An arginine on an exposed strand dominates this site: its positive charge invites an acidic partner, while its neighbours on the strand offer backbone groups for a binder strand to pair with. The target is a bacterial N-acetyltransferase domain-containing protein, and the binder is a 63-residue minibinder. Everything said here about structure, contacts or binding comes from computation; none of it has been measured.

Target sequence: MLNLQIVRTRHPPEPYFPQLAALQTEGGYPAQPEDLRRRLETLPREDRLLLAMSGETVLGYAHLRVTRDLLNEETAEVVALVVGKPWRRGGVGRRLIAAAESWALESGRARLLLRTDVVRTDAHAFYIALGYEEAATTLEFVRDLEKVRQADRPTRPMP

Starting binder sequence: MYVADDESMTEAADRLAAVIARDNEVLSVFIEDEPDSFTVIIRYRDKRGRRRVLRRPYRKRRR

Predicted complex (target, then binder):
Amino acid sequence: MLNLQIVRTRHPPEPYFPQLAALQTEGGYPAQPEDLRRRLETLPREDRLLLAMSGETVLGYAHLRVTRDLLNEETAEVVALVVGKPWRRGGVGRRLIAAAESWALESGRARLLLRTDVVRTDAHAFYIALGYEEAATTLEFVRDLEKVRQADRPTRPMP
Amino acid sequence: MYVADDESMTEAADRLAAVIARDNEVLSVFIEDEPDSFTVIIRYRDKRGRRRVLRRPYRKRRR
Repeated sequence: MLNLQIVRTRHPPEPYFPQLAALQTEGGYPAQPEDLRRRLETLPREDRLLLAMSGETVLGYAHLRVTRDLLNEETAEVVALVVGKPWRRGGVGRRLIAAAESWALESGRARLLLRTDVVRTDAHAFYIALGYEEAATTLEFVRDLEKVRQADRPTRPMP
Repeated sequence: MYVADDESMTEAADRLAAVIARDNEVLSVFIEDEPDSFTVIIRYRDKRGRRRVLRRPYRKRRR
């Protein structure tokens, strides 16, 4: 009997946080449960999570956001999609994306944006099979501002 | 409407889906979770093949 449920929430029950942390850590983004709880409390109020549940087990999750900026119309976005290794290829990701598409439509958006790492070829095939089209490839640039602040910090003259 | 003591959202949804499944084909189970309530949304096909949606709100127990 199929027990997969999709839960849309901003406030997951406390027992779910260790599972969310484990899923995120497996996906390469280590975090403790209390870190995730704190981050969720500070997210924009309109953000939502989708949880794919079987009984009390979280099989995967998606982070949903409406992106607002001066350049473009408001855009519905899946900020993160994480499915546990044992359940990949079992339709969990498809169910999460279908629920994200429904959420986007309910909120009046005609498009849903996804981002994925260019080296993840299995994710590319997955999204193409769902009918998504490649829209852009982007580069991210980062600067460690602690190094800049340390370089500008005054030092005492040494005798 | 209230969940039973110690019953979770997913358990309440499973119980409702099981009731529906006695005479129908359950197509999907969805839960919209809010601070003081949650709503179970079950899409199903009835015996005549018609697609139906059941929405059942629940109030959460405090403490």

The arginine is target Arg8. In the starting model, binder strand 1 runs along the target strand: binder Val29, Ile31 and Asp33 make backbone-backbone hydrogen bonds with target Ile6 and Arg8. Between them, binder Phe30 packs on target Ile6 and Arg8, and binder Glu32 forms a salt bridge with Arg8. Binder Asp33 also hydrogen-bonds to target Thr9. Binder helix 1 covers the neighbouring surface, with Met9 against target Pro13 and Thr10 reaching target Gln5, Met53, Gly55 and Glu56. All mutations below are in the binder, and each trial starts from the best design so far.

## Trial 1: positions 9, 13, 31 and 32

The mutations are p.Met9Glu/p.Ala13Gln/p.Ile31Val/p.Glu32Phe. Met9 packs on target Pro13, and Ala13 only grazes target Gln5. Ile31 packs on target Val7 and pairs through its backbone with Ile6 and Arg8; Glu32 packs on Arg8 and forms its salt bridge.

When this set is introduced, the predicted complex with the target is far weaker, so the starting design stands. The model no longer places the binder reliably, leaving no new contacts to interpret. One likely contributor is the loss of negative charge opposite Arg8, but four mutations arrive together and none can be singled out.

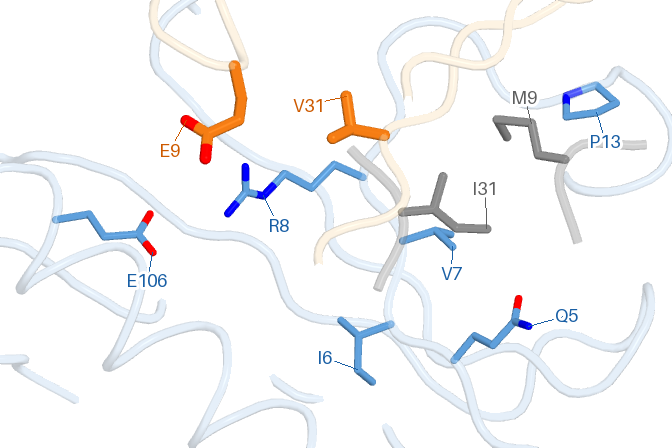
Binder mutations p.Ile31Val and p.Met9Glu, with the old side chains in gray, the new ones in orange and target residues including Val7, Arg8 and Pro13 in blue. In every panel, a dashed line is a polar contact in that particular model; a bond that most other predictions lack is treated as absent in the text.

## Trial 2: position 32

Here p.Glu32Leu stands alone. Glu32, on strand 1, packs on target Arg8 and holds it in a salt bridge.

With p.Glu32Leu, the predicted association of this binder with the target seems to deteriorate badly, and the mutation is not kept. No trustworthy arrangement of the interface emerges. The probable reason is that leucine removes the charge that answers Arg8 and puts no polar group in its place.

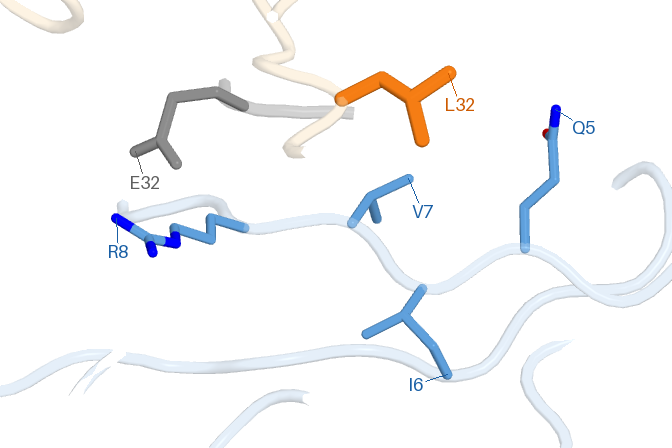
Binder mutation p.Glu32Leu, shown with target Gln5, Ile6, Val7 and Arg8.

## Trial 3: positions 13 and 33

The pair is p.Ala13Arg/p.Asp33Val. Ala13, on helix 1, has only slight contact with target Gln5. Asp33 does more: its backbone pairs with target Arg8, and it packs on and hydrogen-bonds to target Thr9.

Swapped into the best design so far, the p.Ala13Arg/p.Asp33Val change severely impairs predicted binding to the target, and the starting design is retained. The modelled pose is too uncertain to show replacement contacts. Valine's side chain cannot hydrogen-bond to Thr9, which may contribute, though the bulky, charged arginine at position 13 could matter too.

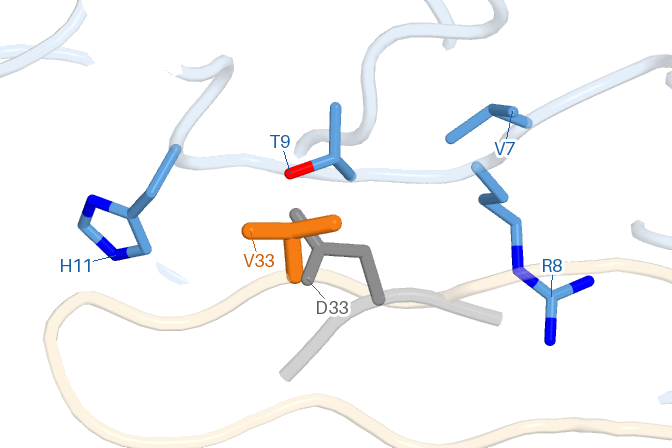
Binder mutation p.Asp33Val, shown with target Val7, Arg8, Thr9 and His11.

## Trial 4: positions 9 and 32

The binder is changed by p.Met9Leu/p.Glu32Ile. Met9 lies against target Pro13, while Glu32 packs on target Arg8 and pairs with its charge.

What follows for predicted binding is a large impairment, and neither mutation is carried forward. Again the interface cannot be read with confidence. Isoleucine, like leucine in trial 2, has nothing to offer Arg8's charge, a plausible cause here; what p.Met9Leu adds remains unknown.

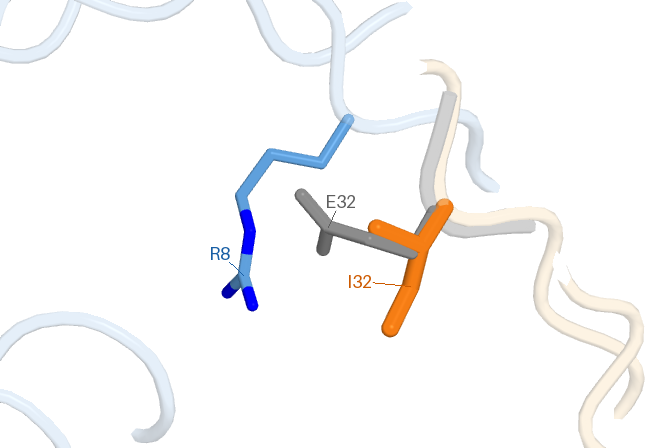
Binder mutation p.Glu32Ile laid onto the earlier design's pose, beside target Arg8.

## Trial 5: positions 14 and 28

The mutations are p.Asp14Ala/p.Ser28Tyr. Asp14, on helix 1, hydrogen-bonds to target Gln5. Ser28, at the start of the binding strand, makes only marginal contact with target Arg95.

Judged against the best design so far, the p.Asp14Ala/p.Ser28Tyr variant's predicted hold on the target is firmer, and it becomes the new best. Ala14 merely brushes Gln5, Tyr28 touches Arg95 as lightly as serine did, and Glu32 now sits close to target Glu106, a like charge. These contacts do not explain the gain, and the two mutations are not separated.

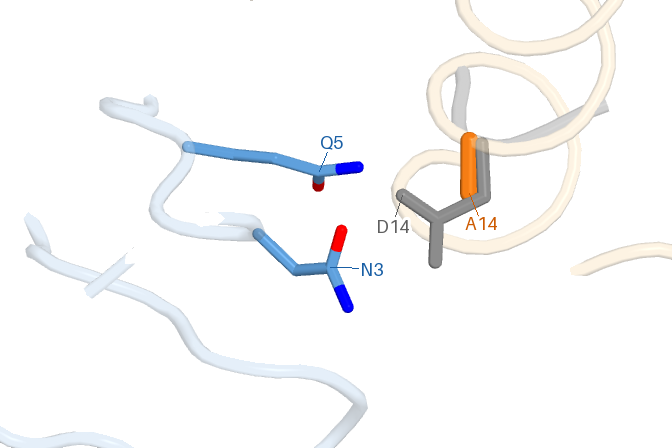
Binder mutation p.Asp14Ala, shown with target Asn3 and Gln5.

## Trial 6: positions 9 and 29

The next pair is p.Met9Val/p.Val29Asp. Met9 now packs on both target Val7 and Pro13. Val29 packs on target Gln5 and makes a backbone-backbone hydrogen bond with target Ile6.

When p.Met9Val/p.Val29Asp is introduced, the predicted complex with the target is far weaker; the trial 5 design remains the reference. The model gives no dependable pose. Aspartate brings charge to a place where a greasy side chain was packing, which may be harmful, but the shorter side chain at position 9 is a second suspect.

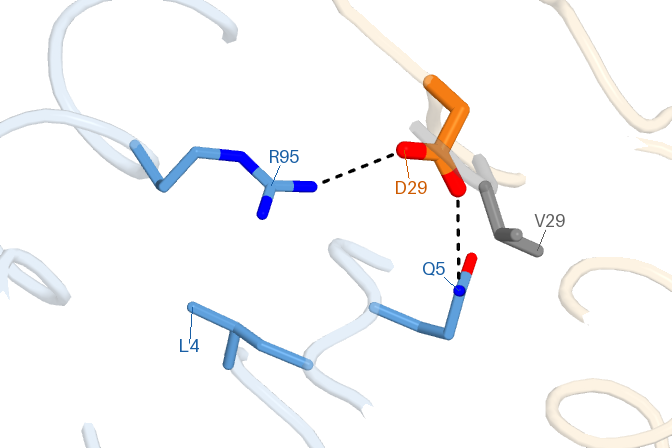
Binder mutation p.Val29Asp, shown with target Leu4, Gln5 and Arg95.

## Trial 7: positions 28, 29, 30 and 32

Four strand mutations enter together: p.Tyr28Lys/p.Val29Ile/p.Phe30Leu/p.Glu32Met. Tyr28 lightly touches target Arg95, Val29 packs on Gln5, and Phe30 packs on Ile6 and Arg8. Glu32 keeps its salt bridge with Arg8 while lying near target Glu106.

With this set, the predicted association of the binder with the target seems to deteriorate severely, and all four are dropped. Contacts cannot be assigned reliably. Losing the acidic group opposite Arg8 is a likely factor, yet the set does not isolate it or condemn every member.

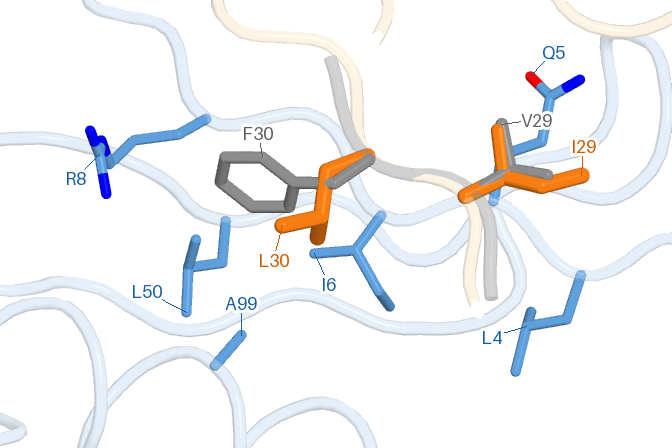
Binder mutations p.Val29Ile and p.Phe30Leu laid onto the earlier design's pose, near target residues including Gln5, Ile6 and Arg8.

## Trial 8: position 32

The single mutation is p.Glu32Tyr. Glu32 forms a salt bridge with target Arg8 but also has the like charge of target Glu106 nearby.

Swapped into the best design so far, the p.Glu32Tyr change does not noticeably alter predicted binding to the target, so the existing design is kept. Tyr32 packs on Arg8 and hydrogen-bonds to Glu106. A plausible reading is that an aromatic ring with a polar hydroxyl compensates for the lost salt bridge, which a purely greasy side chain cannot do.

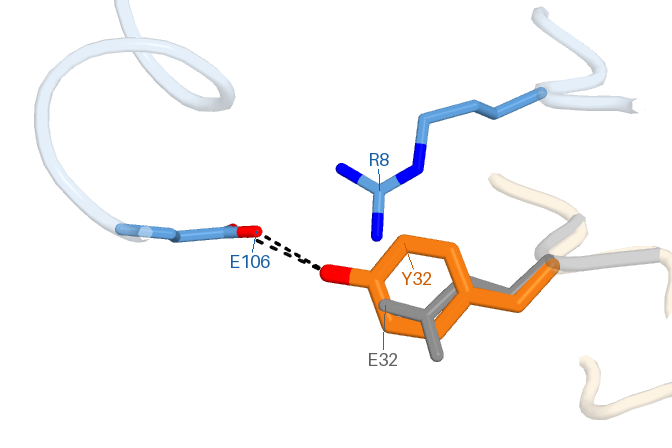
Binder mutation p.Glu32Tyr, shown with target Arg8 and Glu106.

## Trial 9: positions 10 and 28

The binder is changed by p.Thr10Val/p.Tyr28Leu. Thr10 packs on target Gln5 and Met53, hydrogen-bonds to target Glu56, and makes a hydrogen bond to Gln5 through its own backbone. Tyr28 is in slight contact with target Arg95.

What follows for predicted binding is essentially no net effect, and the trial 5 design carries on. Val10 retains the backbone hydrogen bond and packs on Met53 and Glu56; Leu28 still only skims Arg95. Preserved backbone bonding and packing may offset the lost side-chain hydrogen bond, though opposing effects from the two mutations cannot be excluded.

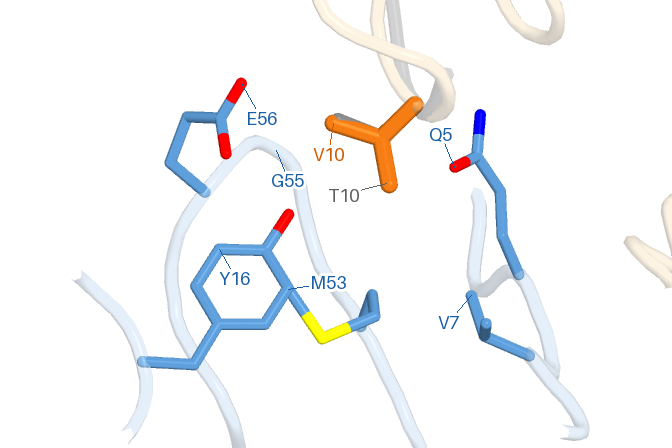
Binder mutation p.Thr10Val, shown with target residues including Gln5, Met53 and Glu56.

## Trial 10: positions 14 and 33

Now the pair is p.Ala14Asn/p.Asp33Glu. Ala14 makes minimal contact with target Gln5. Asp33 packs on and hydrogen-bonds to target Thr9, with backbone pairing to Arg8.

Judged against the best design so far, the p.Ala14Asn/p.Asp33Glu variant's predicted hold on the target is far looser, and it is set aside. No reliable contacts remain to compare. Glutamate keeps the negative charge but is longer, so the space beside Thr9 may suit aspartate better; asparagine at position 14 is an alternative cause.

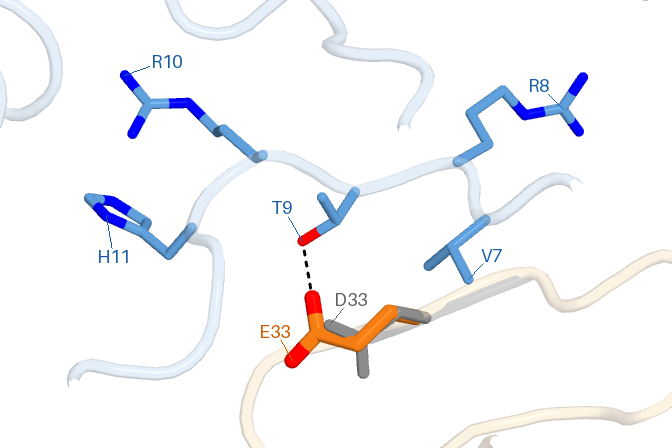
Binder mutation p.Asp33Glu, shown with target residues including Arg8, Thr9 and His11.

## Trial 11: positions 8, 9, 31 and 33

The set is p.Ser8Ile/p.Met9Leu/p.Ile31Leu/p.Asp33Ser. Ser8 hydrogen-bonds to target Glu56, Met9 packs on Val7 and Pro13, and Ile31 packs on Val7 while its backbone pairs with Ile6 and Arg8. Asp33 contacts Thr9 and pairs with Arg8 through its backbone.

When these mutations are introduced, the predicted complex with the target is far weaker, and none is retained. The binder's placement becomes uncertain. Isoleucine cannot replace Ser8's side-chain hydrogen bond, one possible loss among several, and the individual contributions stay hidden.

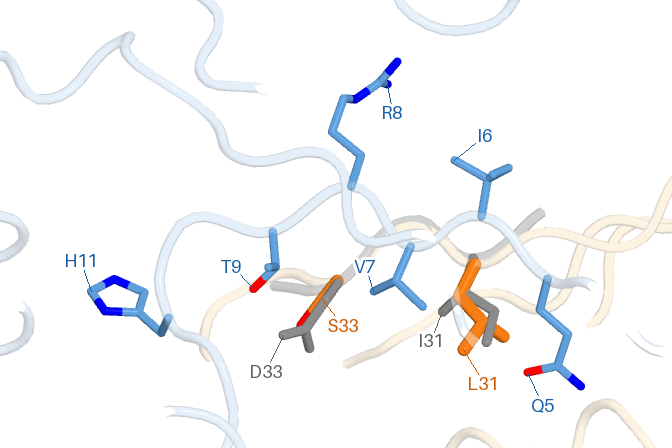
Binder mutations p.Ile31Leu and p.Asp33Ser laid onto the earlier design's pose, near target residues including Val7, Arg8 and Thr9.

## Trial 12: position 9

This trial tests p.Met9Tyr alone. Met9, on helix 1, packs on target Val7 and Pro13.

With p.Met9Tyr, the predicted association of this binder with the target seems to improve, and the mutation joins the best design so far. Tyr9 packs on the same two residues. Elsewhere, Tyr28 now packs on target Arg95, and Glu32 packs on Arg8 again. A broad aromatic ring probably suits the proline surface better than methionine's flexible chain.

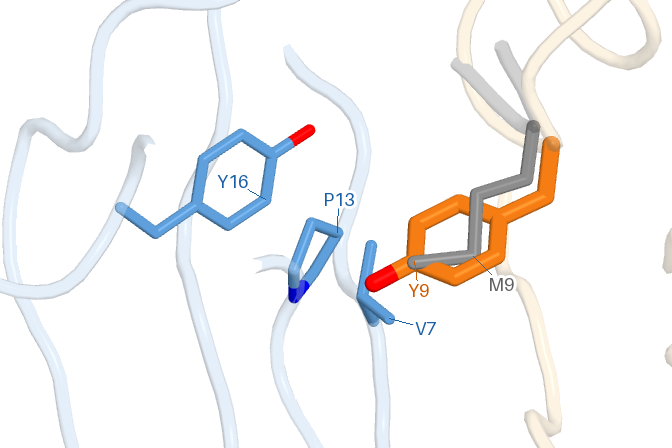
Binder mutation p.Met9Tyr, shown with target Val7, Pro13 and Tyr16.

## Trial 13: positions 9, 30, 31 and 32

The mutations are p.Tyr9Gln/p.Phe30Trp/p.Ile31Glu/p.Glu32Ala. Tyr9 covers target Val7 and Pro13, Phe30 packs on Ile6 and Arg8, and Ile31 packs on Gln5 and Val7. Glu32 both packs on Arg8 and forms its salt bridge.

Swapped into the best design so far, this set greatly impairs predicted binding to the target, leaving the trial 12 design in place. The computed pose is not dependable. Putting a charge at position 31, against greasy Val7, is one likely problem, but the four changes cannot be disentangled.

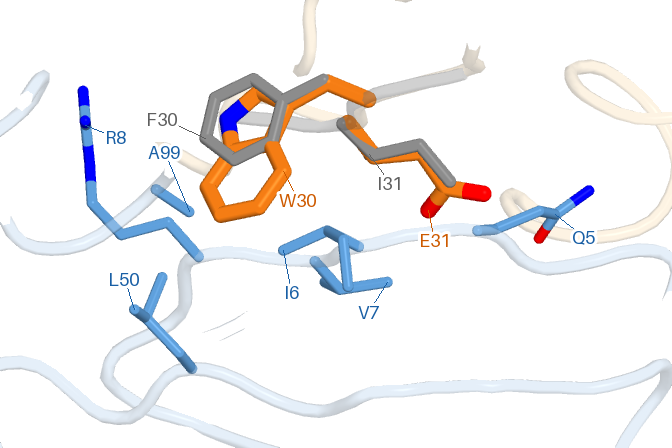
Binder mutations p.Phe30Trp and p.Ile31Glu laid onto the earlier design's pose, near target residues including Ile6, Val7 and Arg8.

## Trial 14: positions 30 and 32

The binder is changed by p.Phe30Gln/p.Glu32Arg. Phe30 packs on target Ile6 and Arg8; Glu32 packs on Arg8, pairs with its charge and lies near Glu106.

What follows for predicted binding is a severe impairment, and both mutations are discarded. The interface loses its confident arrangement. Arginine at position 32 would set positive charge against positive Arg8, a likely penalty, while the loss of Phe30's aromatic ring may add to it.

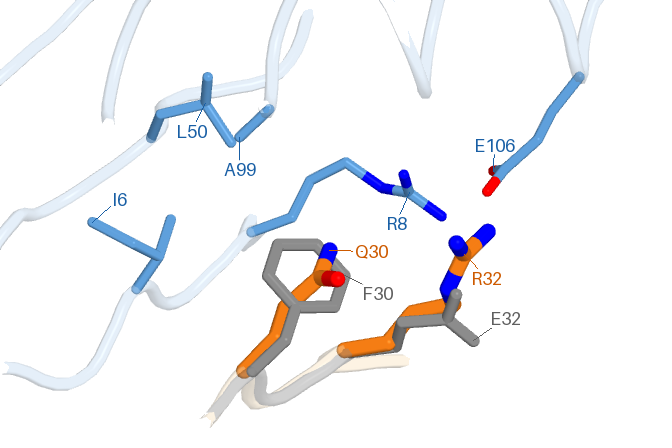
Binder mutations p.Phe30Gln and p.Glu32Arg laid onto the earlier design's pose, near target residues including Ile6, Arg8 and Glu106.

## Trial 15: positions 9 and 28

Both tyrosines change in p.Tyr9Leu/p.Tyr28Val. Tyr9 packs on target Val7 and Pro13, and Tyr28 packs on target Arg95.

Judged against the best design so far, the p.Tyr9Leu/p.Tyr28Val variant's predicted hold on the target is far looser, so both tyrosines stay. This time contacts can be read: Leu9 keeps Val7 but loses Pro13, Val28 scarcely reaches Arg95, and Glu32 no longer packs on Arg8. Thr10 gains a hydrogen bond to the backbone of target Gly55. The loss of aromatic surface is the likely reason, with the two positions unseparated.

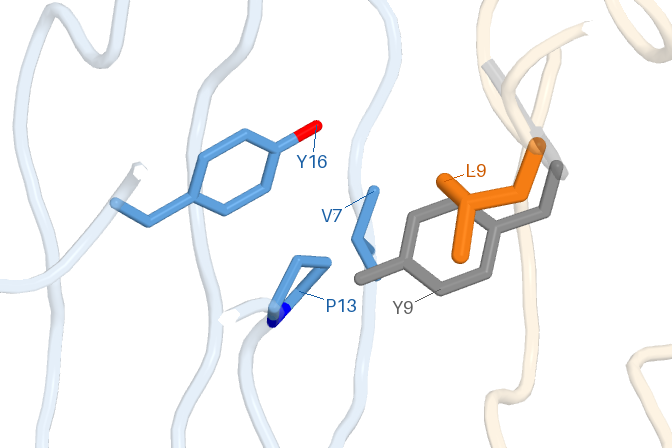
Binder mutation p.Tyr9Leu, shown with target Val7, Pro13 and Tyr16.

## Trial 16: positions 13 and 29

The pair is p.Ala13Gly/p.Val29Ile. Ala13 has faint contact with target Gln5. Val29 packs on Gln5 and pairs through its backbone with target Ile6.

When p.Ala13Gly/p.Val29Ile is introduced, the predicted complex with the target is tighter, giving a new best design. Gly13 still just grazes Gln5, Ile29 preserves both of valine's contacts, and Tyr28 now also packs on Ile6. Isoleucine's slightly larger greasy surface may help, but glycine's share is unknown.

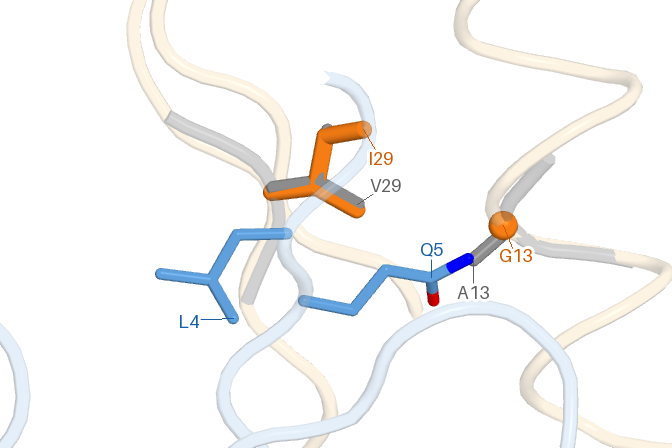
Binder mutations p.Val29Ile and p.Ala13Gly, shown with target Leu4 and Gln5.

## Trial 17: position 33

Here p.Asp33Ile is tested by itself. Asp33 packs on and hydrogen-bonds to target Thr9, and its backbone pairs with target Arg8.

With p.Asp33Ile, the predicted association of this binder with the target seems to deteriorate markedly, and aspartate is kept. Ile33 packs on Val7, Thr9 and Pro13 and retains backbone hydrogen bonds to Arg8 and Thr9. Thr10 gains a bond to Gly55's backbone and binder Pro35 packs on target His11, but Tyr9 loses Val7. The extra greasy contact apparently does not repay the loss of aspartate's polar, charged side chain.

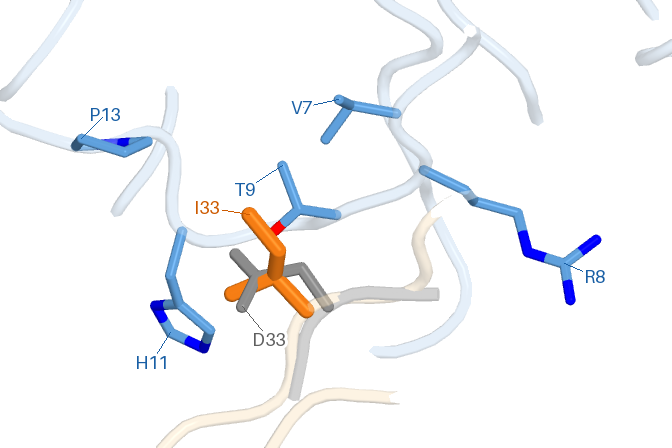
Binder mutation p.Asp33Ile, shown with target residues including Arg8, Thr9 and Pro13.

## Trial 18: positions 3, 19, 32 and 63

The set is p.Val3Glu/p.Val19Glu/p.Glu32Asp/p.Arg63Asn. Val3, Val19 and Arg63 have no lasting contact with the target. Glu32 forms the salt bridge with target Arg8 and has Glu106's like charge close by.

Swapped into the best design so far, this set boosts predicted binding to the target and is carried forward. Asp32 keeps the salt bridge and is no longer close to Glu106; the other three new residues still make no steady contact. Ser8's hydrogen bond to Glu56 and Tyr28's packing on Ile6 disappear. Relief from the like charge may help, but the gain cannot be assigned to p.Glu32Asp alone.

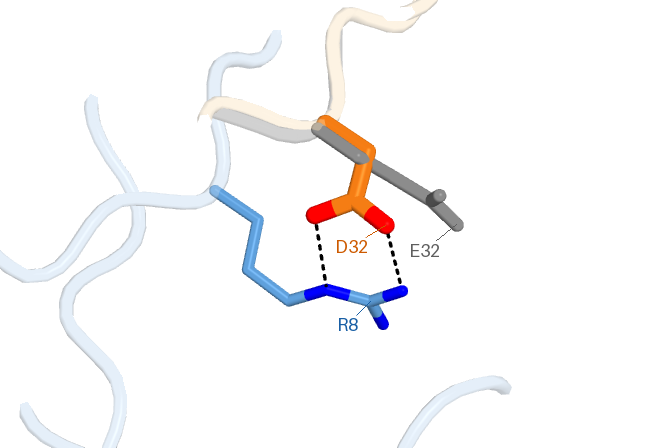
Binder mutation p.Glu32Asp, shown with target Arg8.

## Trial 19: positions 9, 10, 32 and 33

The binder is changed by p.Tyr9Gln/p.Thr10Ser/p.Asp32His/p.Asp33Glu. Tyr9 packs on target Val7 and Pro13; Thr10 contacts Gln5, Met53 and Glu56. Asp32 pairs with Arg8's charge, and Asp33 contacts Thr9 as well as Arg8's backbone.

What follows for predicted binding is a large impairment, and the trial 18 design is left unchanged. The modelled interface cannot be trusted. Replacing tyrosine with glutamine removes an aromatic surface from Val7 and Pro13, a likely cost, but any of the four could contribute.

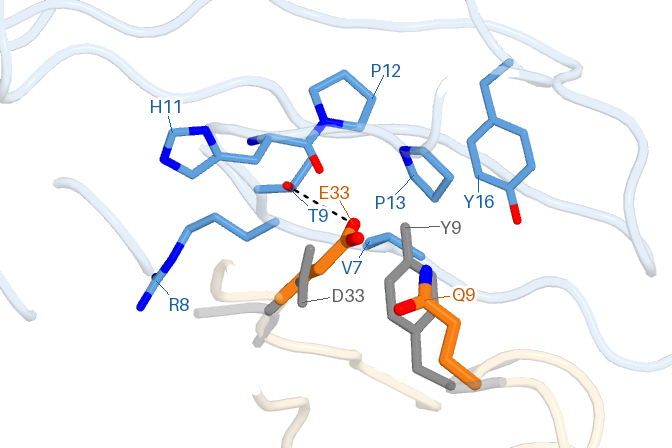
Binder mutations p.Asp33Glu and p.Tyr9Gln, shown with target residues including Val7, Thr9 and Pro13.

## The resulting design

The trial 18 design is the overall best, and its predicted binding is far better than that of the starting design.

Final binder sequence: MYEADDESYTEAGARLAAEIARDNEVLYIFIDDEPDSFTVIIRYRDKRGRRRVLRRPYRKRRN

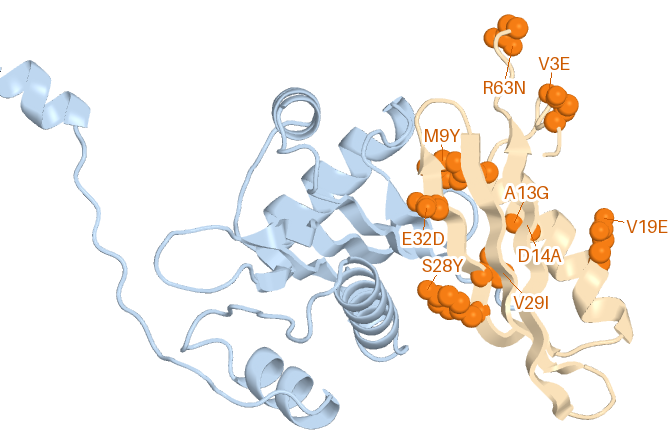
The whole final complex, with the target in pale blue, the binder in pale orange and the side chains that differ from the start as orange spheres.

## What this target wants from a binder

The predictions favor a binder strand that pairs along target Ile6 and Arg8, supported by a helix over Val7 and Pro13. Position 32 faces the defining arginine. An acidic side chain suits it, and tyrosine is a tolerated alternative; leucine alone is strongly unfavorable, and the sets containing other greasy residues, arginine or histidine also fail. Aspartate sits in the best design, though its advantage over glutamate is not isolated.

Position 33 calls for aspartate beside target Thr9. Isoleucine fails there on its own, and valine, serine and glutamate appear only in losing sets. At position 9, tyrosine is the clearest single improvement; leucine, valine, glutamine and glutamate all occur in sets that fare far worse.

Along the rest of the strand, the best design keeps greasy residues at 29 and 31 and phenylalanine at 30. Charge at 29 or 31 is best avoided, although those warnings come from combined mutations. Tyrosine at 28 can pack on target Arg95, but leucine is tolerated in a pair. On the helix, threonine at 10 is a sound choice, with valine apparently acceptable, and small residues at 13 and 14 accompany the gains while larger polar ones appear in losing sets. Above all, the predictions favor matching Arg8's charge and keeping aspartate beside Thr9 over simply adding greasy contact.